Target, an SRPBCC family protein from Kocuria: MDMTVTRTGPARPADVWAHYEQLDLWSTWAPHLTRVRSDVRTLRPGAEGTVTAVGLIPVPFWVLTVQPSLWRWSWRVRLGPVALLLEHDVAPAAGGGCRAGITVHGPAPVLLAYRPLMSWALRRLVRVTTPG

Starting nanobody (VHH): QVQLQESGGGLVQAGGSLRLSCAASGSLSSIDFAGWYRQAPGKEREFVAAITSGGRTIYADSVKGRFTISRDNAKNTVYLQMNSLKPEDTAVYYCAVDPKGSRRHDYWGQGTQVTVSS

The predicted pose of the binder on its target:
């Protein structure tokens, strides 16, 4: 199953992208991801690591593509026996601000259960300010 | 256990085409993710293309529009069609798979050399 969630908001597209690029910022907009451990601090192809979901669940990840000039990136995560493939995009919105999207490939029950959390994280992401 | 054998590499002139094959022993239908990576001398191994069990594809920006990944479950084989080859595509190409239920991320093949002459 493929599922796409999008949100629009007032953040600048470059600020949304910066919040993807800087791994230590992930917990600031996706609060269900409580810890990120990685071999890198800045998102790059081939990066590996583990996010801790809801303070308890280790979720290994592998970054596949990072296209900063297009504000797109993709990665795999493994939630127990389940593998998910995620693609992220950011774009300017027609009325100003940004649009952020996540396309996820995986088992339908898992995607449907995860959709509310993805939607919540995206709503926070599209309202972020410039880091720093 | 999954064992991988790559084939189809070789020497080709710039602008030419090659088709890489990766034959998997074991059950390909249990593989969540199959892909191609490459490593040029003195460089890190980089992602090229991937295909999921549901047929979704992802490509590195440097190959998008030129390379096509596909799978044939009846032949237990993953392919990489490489068109419009450039000298910077010169590398050892590796097939990798991630079987369903595995705690390890990938099983890797031995690699096949692709050399693109100008």
């Amino acid at each position: 199953m493929d599922m796409t969630v999008t949100r629009t908001g007032p953040a600048r597209p470059a600020d949304v992208w910066a919040h993807y690029e800087q791994l230590d910022l992930w917990s600031t907009w996706a609060p269900h991801l409580t810890r990120v451990r990685s071999d890198v601090r800045t998102l790059r192809p081939g990066a590996e690591g583990t996010v801790t979901a809801v303070g308890l669940i280790p979720v290994p990840f592998w970054v596949l593509t990072v296209q900063p000039s297009l504000w797109r990136w993709s990665w795999r995560v493994r939630l127990g026996p389940v593998a998910l493939l995620l693609e992220h995009d950011v774009a300017p919105a027609a009325g100003g601000g940004c649009r952020a999207g996540i396309t996820v490939h995986g088992p339908a029950p898992v995607l449907l259960a995860y959709r509310p959390l993805m939607s919540w994280a995206l709503r926070r992401l599209v309202r972020v300010t410039t880091p720093g | 256990q999954v064992q991988l054998q790559e084939s189809g590499g070789g020497l080709v002139q710039a602008g030419g085409s090659l088709r890489l094959s990766c034959a998997a022993s074991g059950s390909l239908s249990s593989i969540d993710f199959a892909g191609w990576y490459r490593q040029a001398p003195g460089k890190e191994r980089e992602f090229v293309a991937a295909i999921t069990s549901g047929g979704r594809t992802i490509y590195a920006d440097s190959v998008k529009g030129r390379f096509t990944i596909s799978r044939d479950n009846a032949k237990n084989t993953v392919y990489l069609q490489m068109n419009s080859l450039k000298p910077e595509d010169t590398a050892v190409y590796y097939c990798a798979v991630d079987p369903k239920g595995s705690r390890r991320h990938d099983y890797w093949g031995q690699g096949t050399q692709v050399t693109v002459s100008s």

The site lies mainly on target strands, where the hydrophobic W62, L64 and L85 mix with the charged R76 and R78. Residues are numbered sequentially along each chain, not by an antibody scheme. Every structure and binding outcome here is a computed prediction, with no affinity measurement behind it.

At the start, the nanobody's CDR1 and framework rest on target L64, CDR2 covers target L85 and H105, and CDR3 engages target W62 and both arginines. Each trial is compared with the working design, the best so far.

Trial 1, I58Y in CDR2, is predicted to weaken binding. The isoleucine packs against target S74, L85 and E87, whereas the tyrosine variant cannot be placed reliably on the target. A long aromatic side chain may fit this surface less well than a compact, branched one.

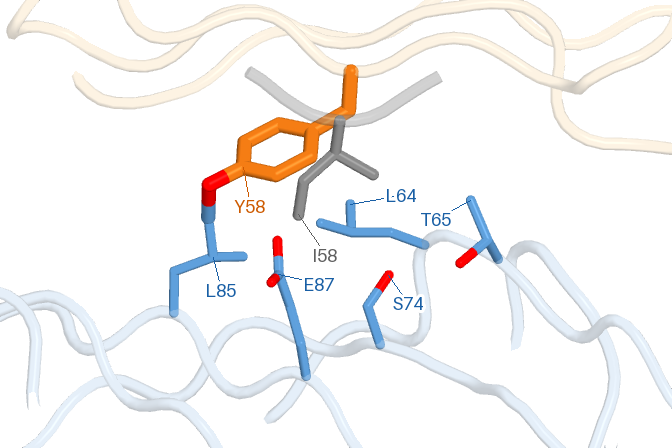
I58Y near target L64, T65, S74, L85 and E87, with the old side chain gray, the new one orange and target residues blue. In every panel, a dashed line is a polar contact in that particular model; some don't hold up in repeat predictions, and the text doesn't count them.

Trial 2, F33G in CDR1, is expected to give a much weaker binder. The phenylalanine lies against target L64 and R76, and without it no dependable binding mode emerges. Glycine removes the whole ring and loosens the backbone, so lost packing and added flexibility could both contribute.

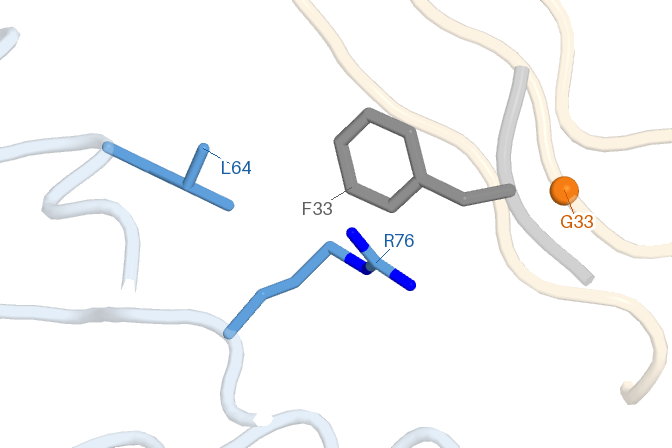
F33G laid onto the earlier design's pose, with target L64 and R76.

In trial 3, T52P in CDR2 is predicted to weaken binding sharply. The threonine touches target L85 and H105 and hydrogen-bonds to that histidine. Proline has no hydroxyl and constrains the backbone, either of which might explain why the variant's placement is uncertain.

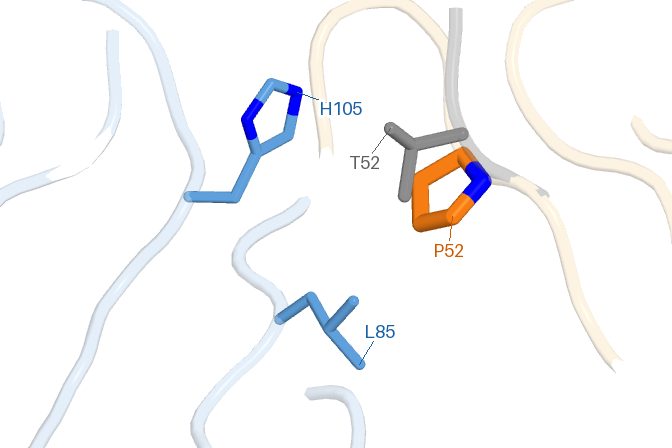
T52P laid onto the earlier design's pose, with target L85 and H105.

Trial 4, R56Y in CDR2, leaves predicted binding about the same. The arginine forms salt bridges with target D2 and E87 while packing on target L85 and H105. Tyrosine keeps that packing and trades the salt bridges for contact and a hydrogen bond with E87, suggesting that positive charge is dispensable here. The working design is still the starting sequence.

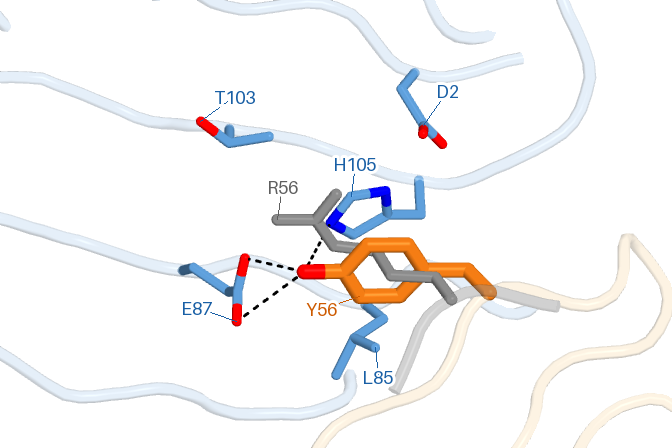
R56Y with target D2, L85, E87, T103 and H105.

Trial 5, D106A in CDR3, is predicted to strengthen binding. The aspartate has no persistent partner on the target. Alanine packs against target W62, and its backbone hydrogen-bonds to target E48. The pose also shifts: nanobody A96 reaches W62 and framework Y37 meets target P45 and G46, while nanobody H105 leaves W62 and nanobody I58 leaves E87.

Removing a negative charge plausibly lets this stretch settle between an aromatic ring and an acidic residue. D106A enters the working design.

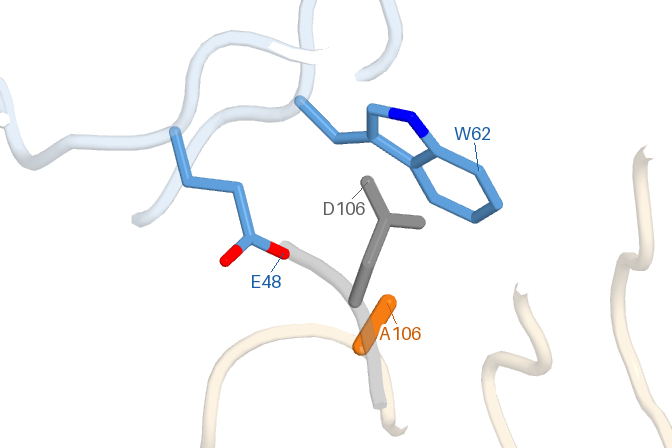
D106A with target E48 and W62, the old binder laid onto the new pose.

Trial 6, A106Y, is expected to produce a far weaker binder. Alanine sits directly against target W62 with its backbone bonded to target E48, and the tyrosine variant yields no trustworthy pose. The likely reading is that this close approach leaves little room for a ring.

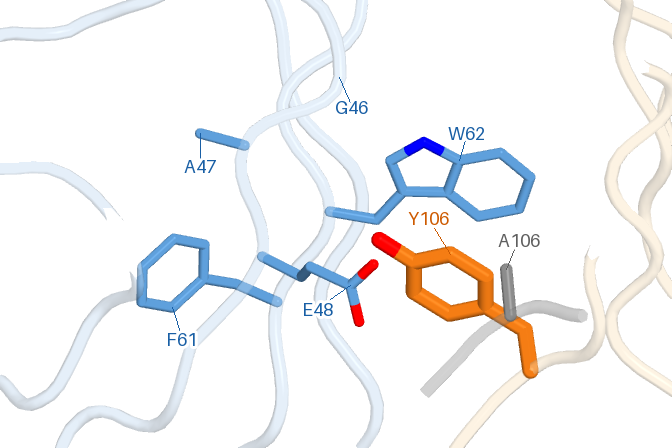
A106Y with target G46, A47, E48, F61 and W62.

For trial 7, H105Y in the nanobody's CDR3, the prediction is weaker binding. In the shifted pose, the histidine lies on target E48, G49 and P60. Tyrosine keeps the first two and loses P60, although nanobody I58 regains target L85. The larger ring seems to gain no useful surface for its extra bulk.

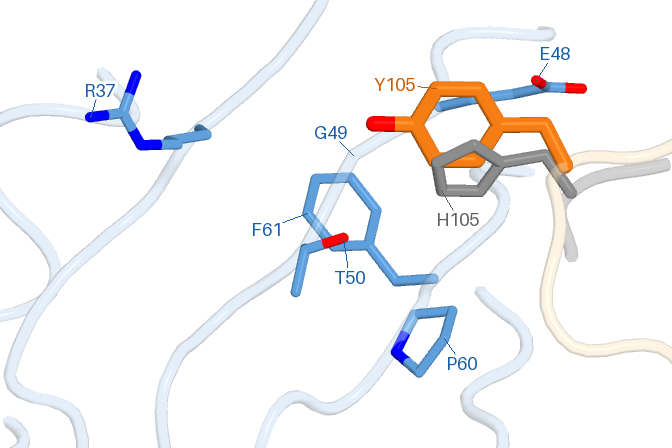
Nanobody H105Y with target R37, E48, G49, T50, P60 and F61.

Trial 8, H105I at the same position, is expected to make a stronger binder. Isoleucine keeps target P60 and exchanges E48 and G49 for F61, W62 and V77, a more hydrophobic patch that should suit an aliphatic side chain. Nanobody R56 gains a salt bridge to target D2 and nanobody I58 packs on target L85, while the backbone bond from nanobody A106 to target E48 is lost. The working design now carries H105I+D106A.

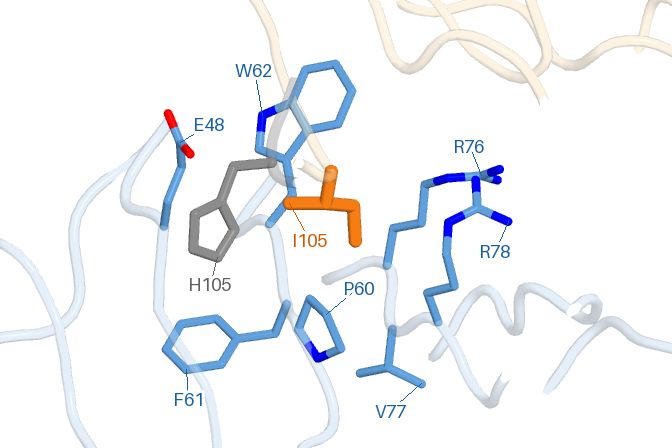
Nanobody H105I with target E48, P60, F61, W62, R76, V77 and R78.

Trial 9, I105F, is predicted to weaken binding greatly. Isoleucine nestles against target P60, F61, W62 and V77, but the phenylalanine variant has no convincing placement. Hydrophobicity alone appears insufficient, and together with the tyrosine result this suggests that the spot disfavors large, flat rings.

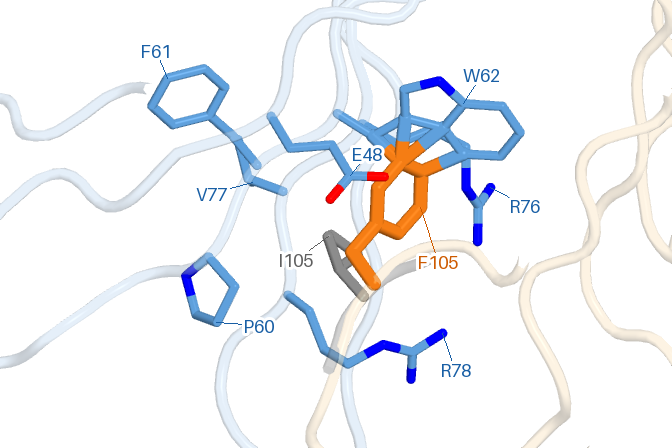
I105F with target E48, P60, F61, W62, R76, V77 and R78.

Trial 10 combines I58L+V97L+I105L, one substitution in CDR2 and two in CDR3, and is expected to be a much weaker binder. Position 58 goes from packing on target L85 to merely brushing E87, and position 97 grazes target W62 both before and after. Position 105 exchanges target V77 for R78.

Nanobody Y37 also loses its hydrogen bond to the backbone of target V63, and nanobody R56 its salt bridge to target D2. All three substitutions move a side-chain branch away from the backbone, but this trial cannot apportion the loss among them.

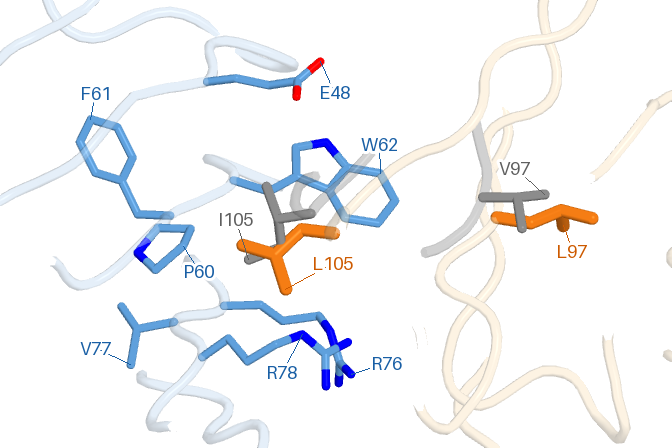
I105L and V97L with target E48, P60, F61, W62, R76, V77 and R78.

Trial 11, R103S in CDR3, makes essentially no difference to predicted binding. The arginine has no lasting target contact, and serine only skims target R78. This side chain seems to contribute little, and the working design keeps arginine.

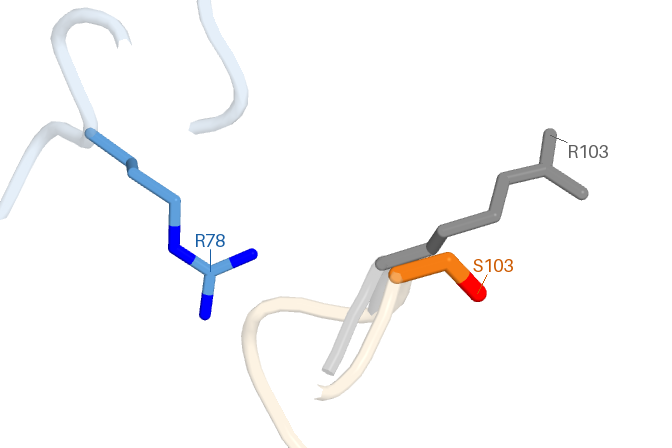
R103S with target R78.

Trial 12, I105L alone, is predicted to weaken binding. Leucine retains isoleucine's contacts with target P60, F61, W62 and V77 and adds R78, while nanobody Y37 gains a hydrogen bond to the backbone of target L64. In CDR2, however, R56 stops packing on target H105 and I58 leaves target L85. The local contacts do not explain the result, though the different branching may seat the nanobody in a way that costs packing elsewhere.

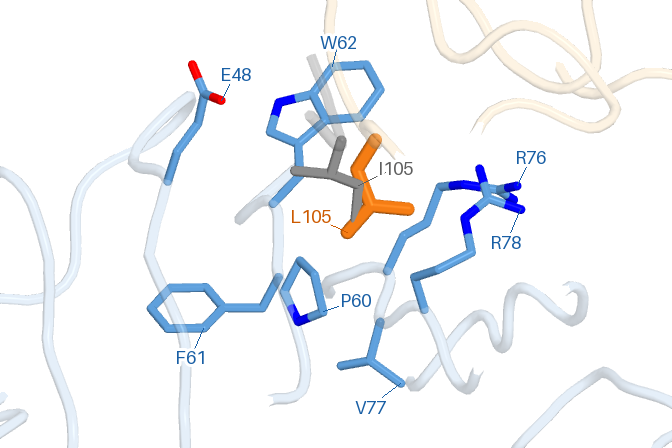
I105L with target E48, P60, F61, W62, R76, V77 and R78.

Trial 13, R56F+S102L+R103S, is predicted to strengthen binding. In CDR2, phenylalanine gives up the arginine's salt bridge to target D2 and hydrogen bond to target H105, and packs on both that histidine and target L85. In CDR3, position 102 goes from a glancing contact with target R78 to a backbone hydrogen bond. S103 lightly touches target P60 and R78, and nanobody R104 gains a salt bridge with target E48.

An aromatic ring plausibly suits the leucine and histidine surface, and the CDR3 loop may be better seated. No single substitution can take the credit, although R103S alone was neutral. All three join the working design.

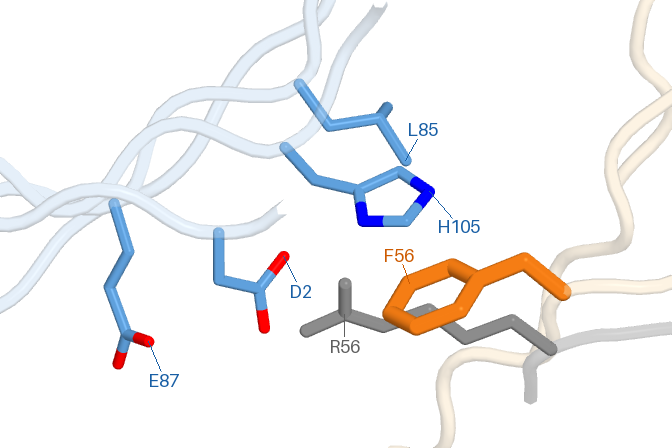
R56F with target D2, L85, E87 and H105.

Trial 14, V97L alone, is expected to give a far weaker binder. Valine and leucine both make only marginal contact with target W62. Nanobody D98 gains packing on target R76, but nanobody R104 loses its backbone hydrogen bond to target R78. Position 97 may therefore help shape CDR3, which would also fit the result of trial 10.

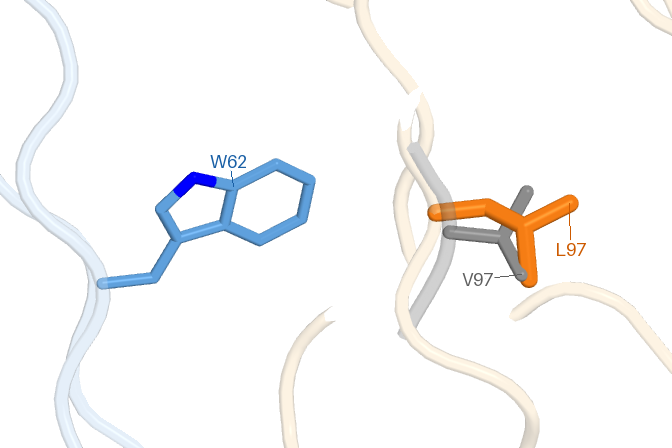
V97L with target W62.

In trial 15, L102Y is predicted to weaken binding substantially. Both residues make the same backbone hydrogen bond to target R78, so the contacts leave the loss unexplained.

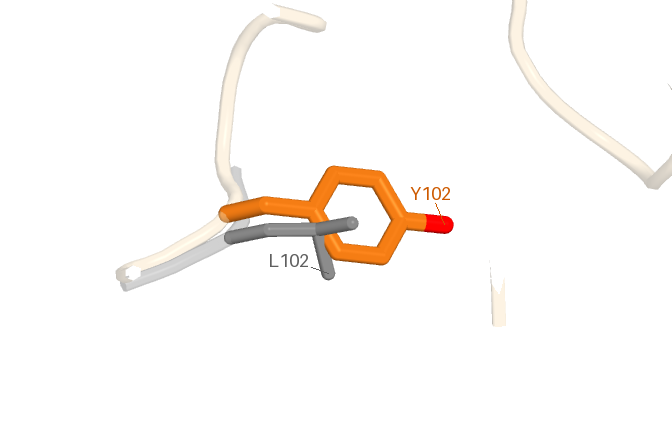
L102Y, with no target residue close enough to be drawn.

The best design overall comes from trial 13 and carries R56F+S102L+R103S+H105I+D106A. It is expected to be a much stronger binder than the start, although confidence in its modelled interface is only moderate.

Final nanobody: QVQLQESGGGLVQAGGSLRLSCAASGSLSSIDFAGWYRQAPGKEREFVAAITSGGFTIYADSVKGRFTISRDNAKNTVYLQMNSLKPEDTAVYYCAVDPKGLSRIAYWGQGTQVTVSS

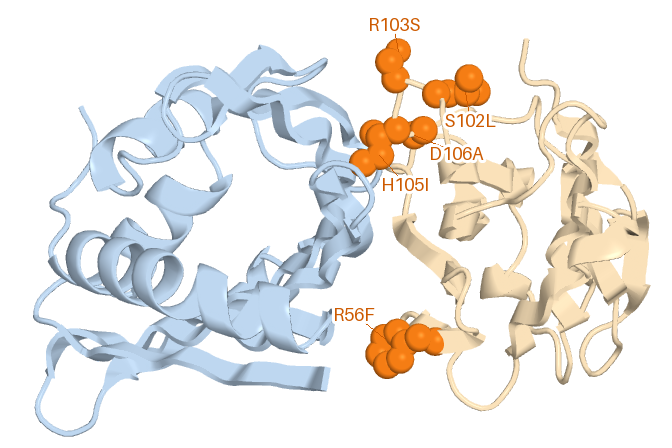
The final complex, with the target pale blue, the binder pale orange and side chains that differ from the start as orange spheres.

The predictions favor a binder that surrounds target W62 with closely fitted side chains, here nanobody F33, Y37, A96, D98, I105 and A106. Position 105 does best with isoleucine against target P60, F61 and W62, and position 106 with a small, uncharged residue. Nanobody F33 and F47 cover target L64, while an aromatic at 56 and isoleucine at 58 cover target L85.

Around this core, nanobody D32 pairs with target R76, D98 with target R76 and R78, and R104 with target E48, though none of these charges is tested directly. The backbone at nanobody 102 and 104 also holds target R78.

The predictions argue against glycine at nanobody position 33, proline at 52, tyrosine at 58, 102 or 106, and large aromatics at 105. Even conservative swaps to leucine at 97 or 105 are expected to weaken binding, so side-chain shape appears to matter as well as hydrophobicity.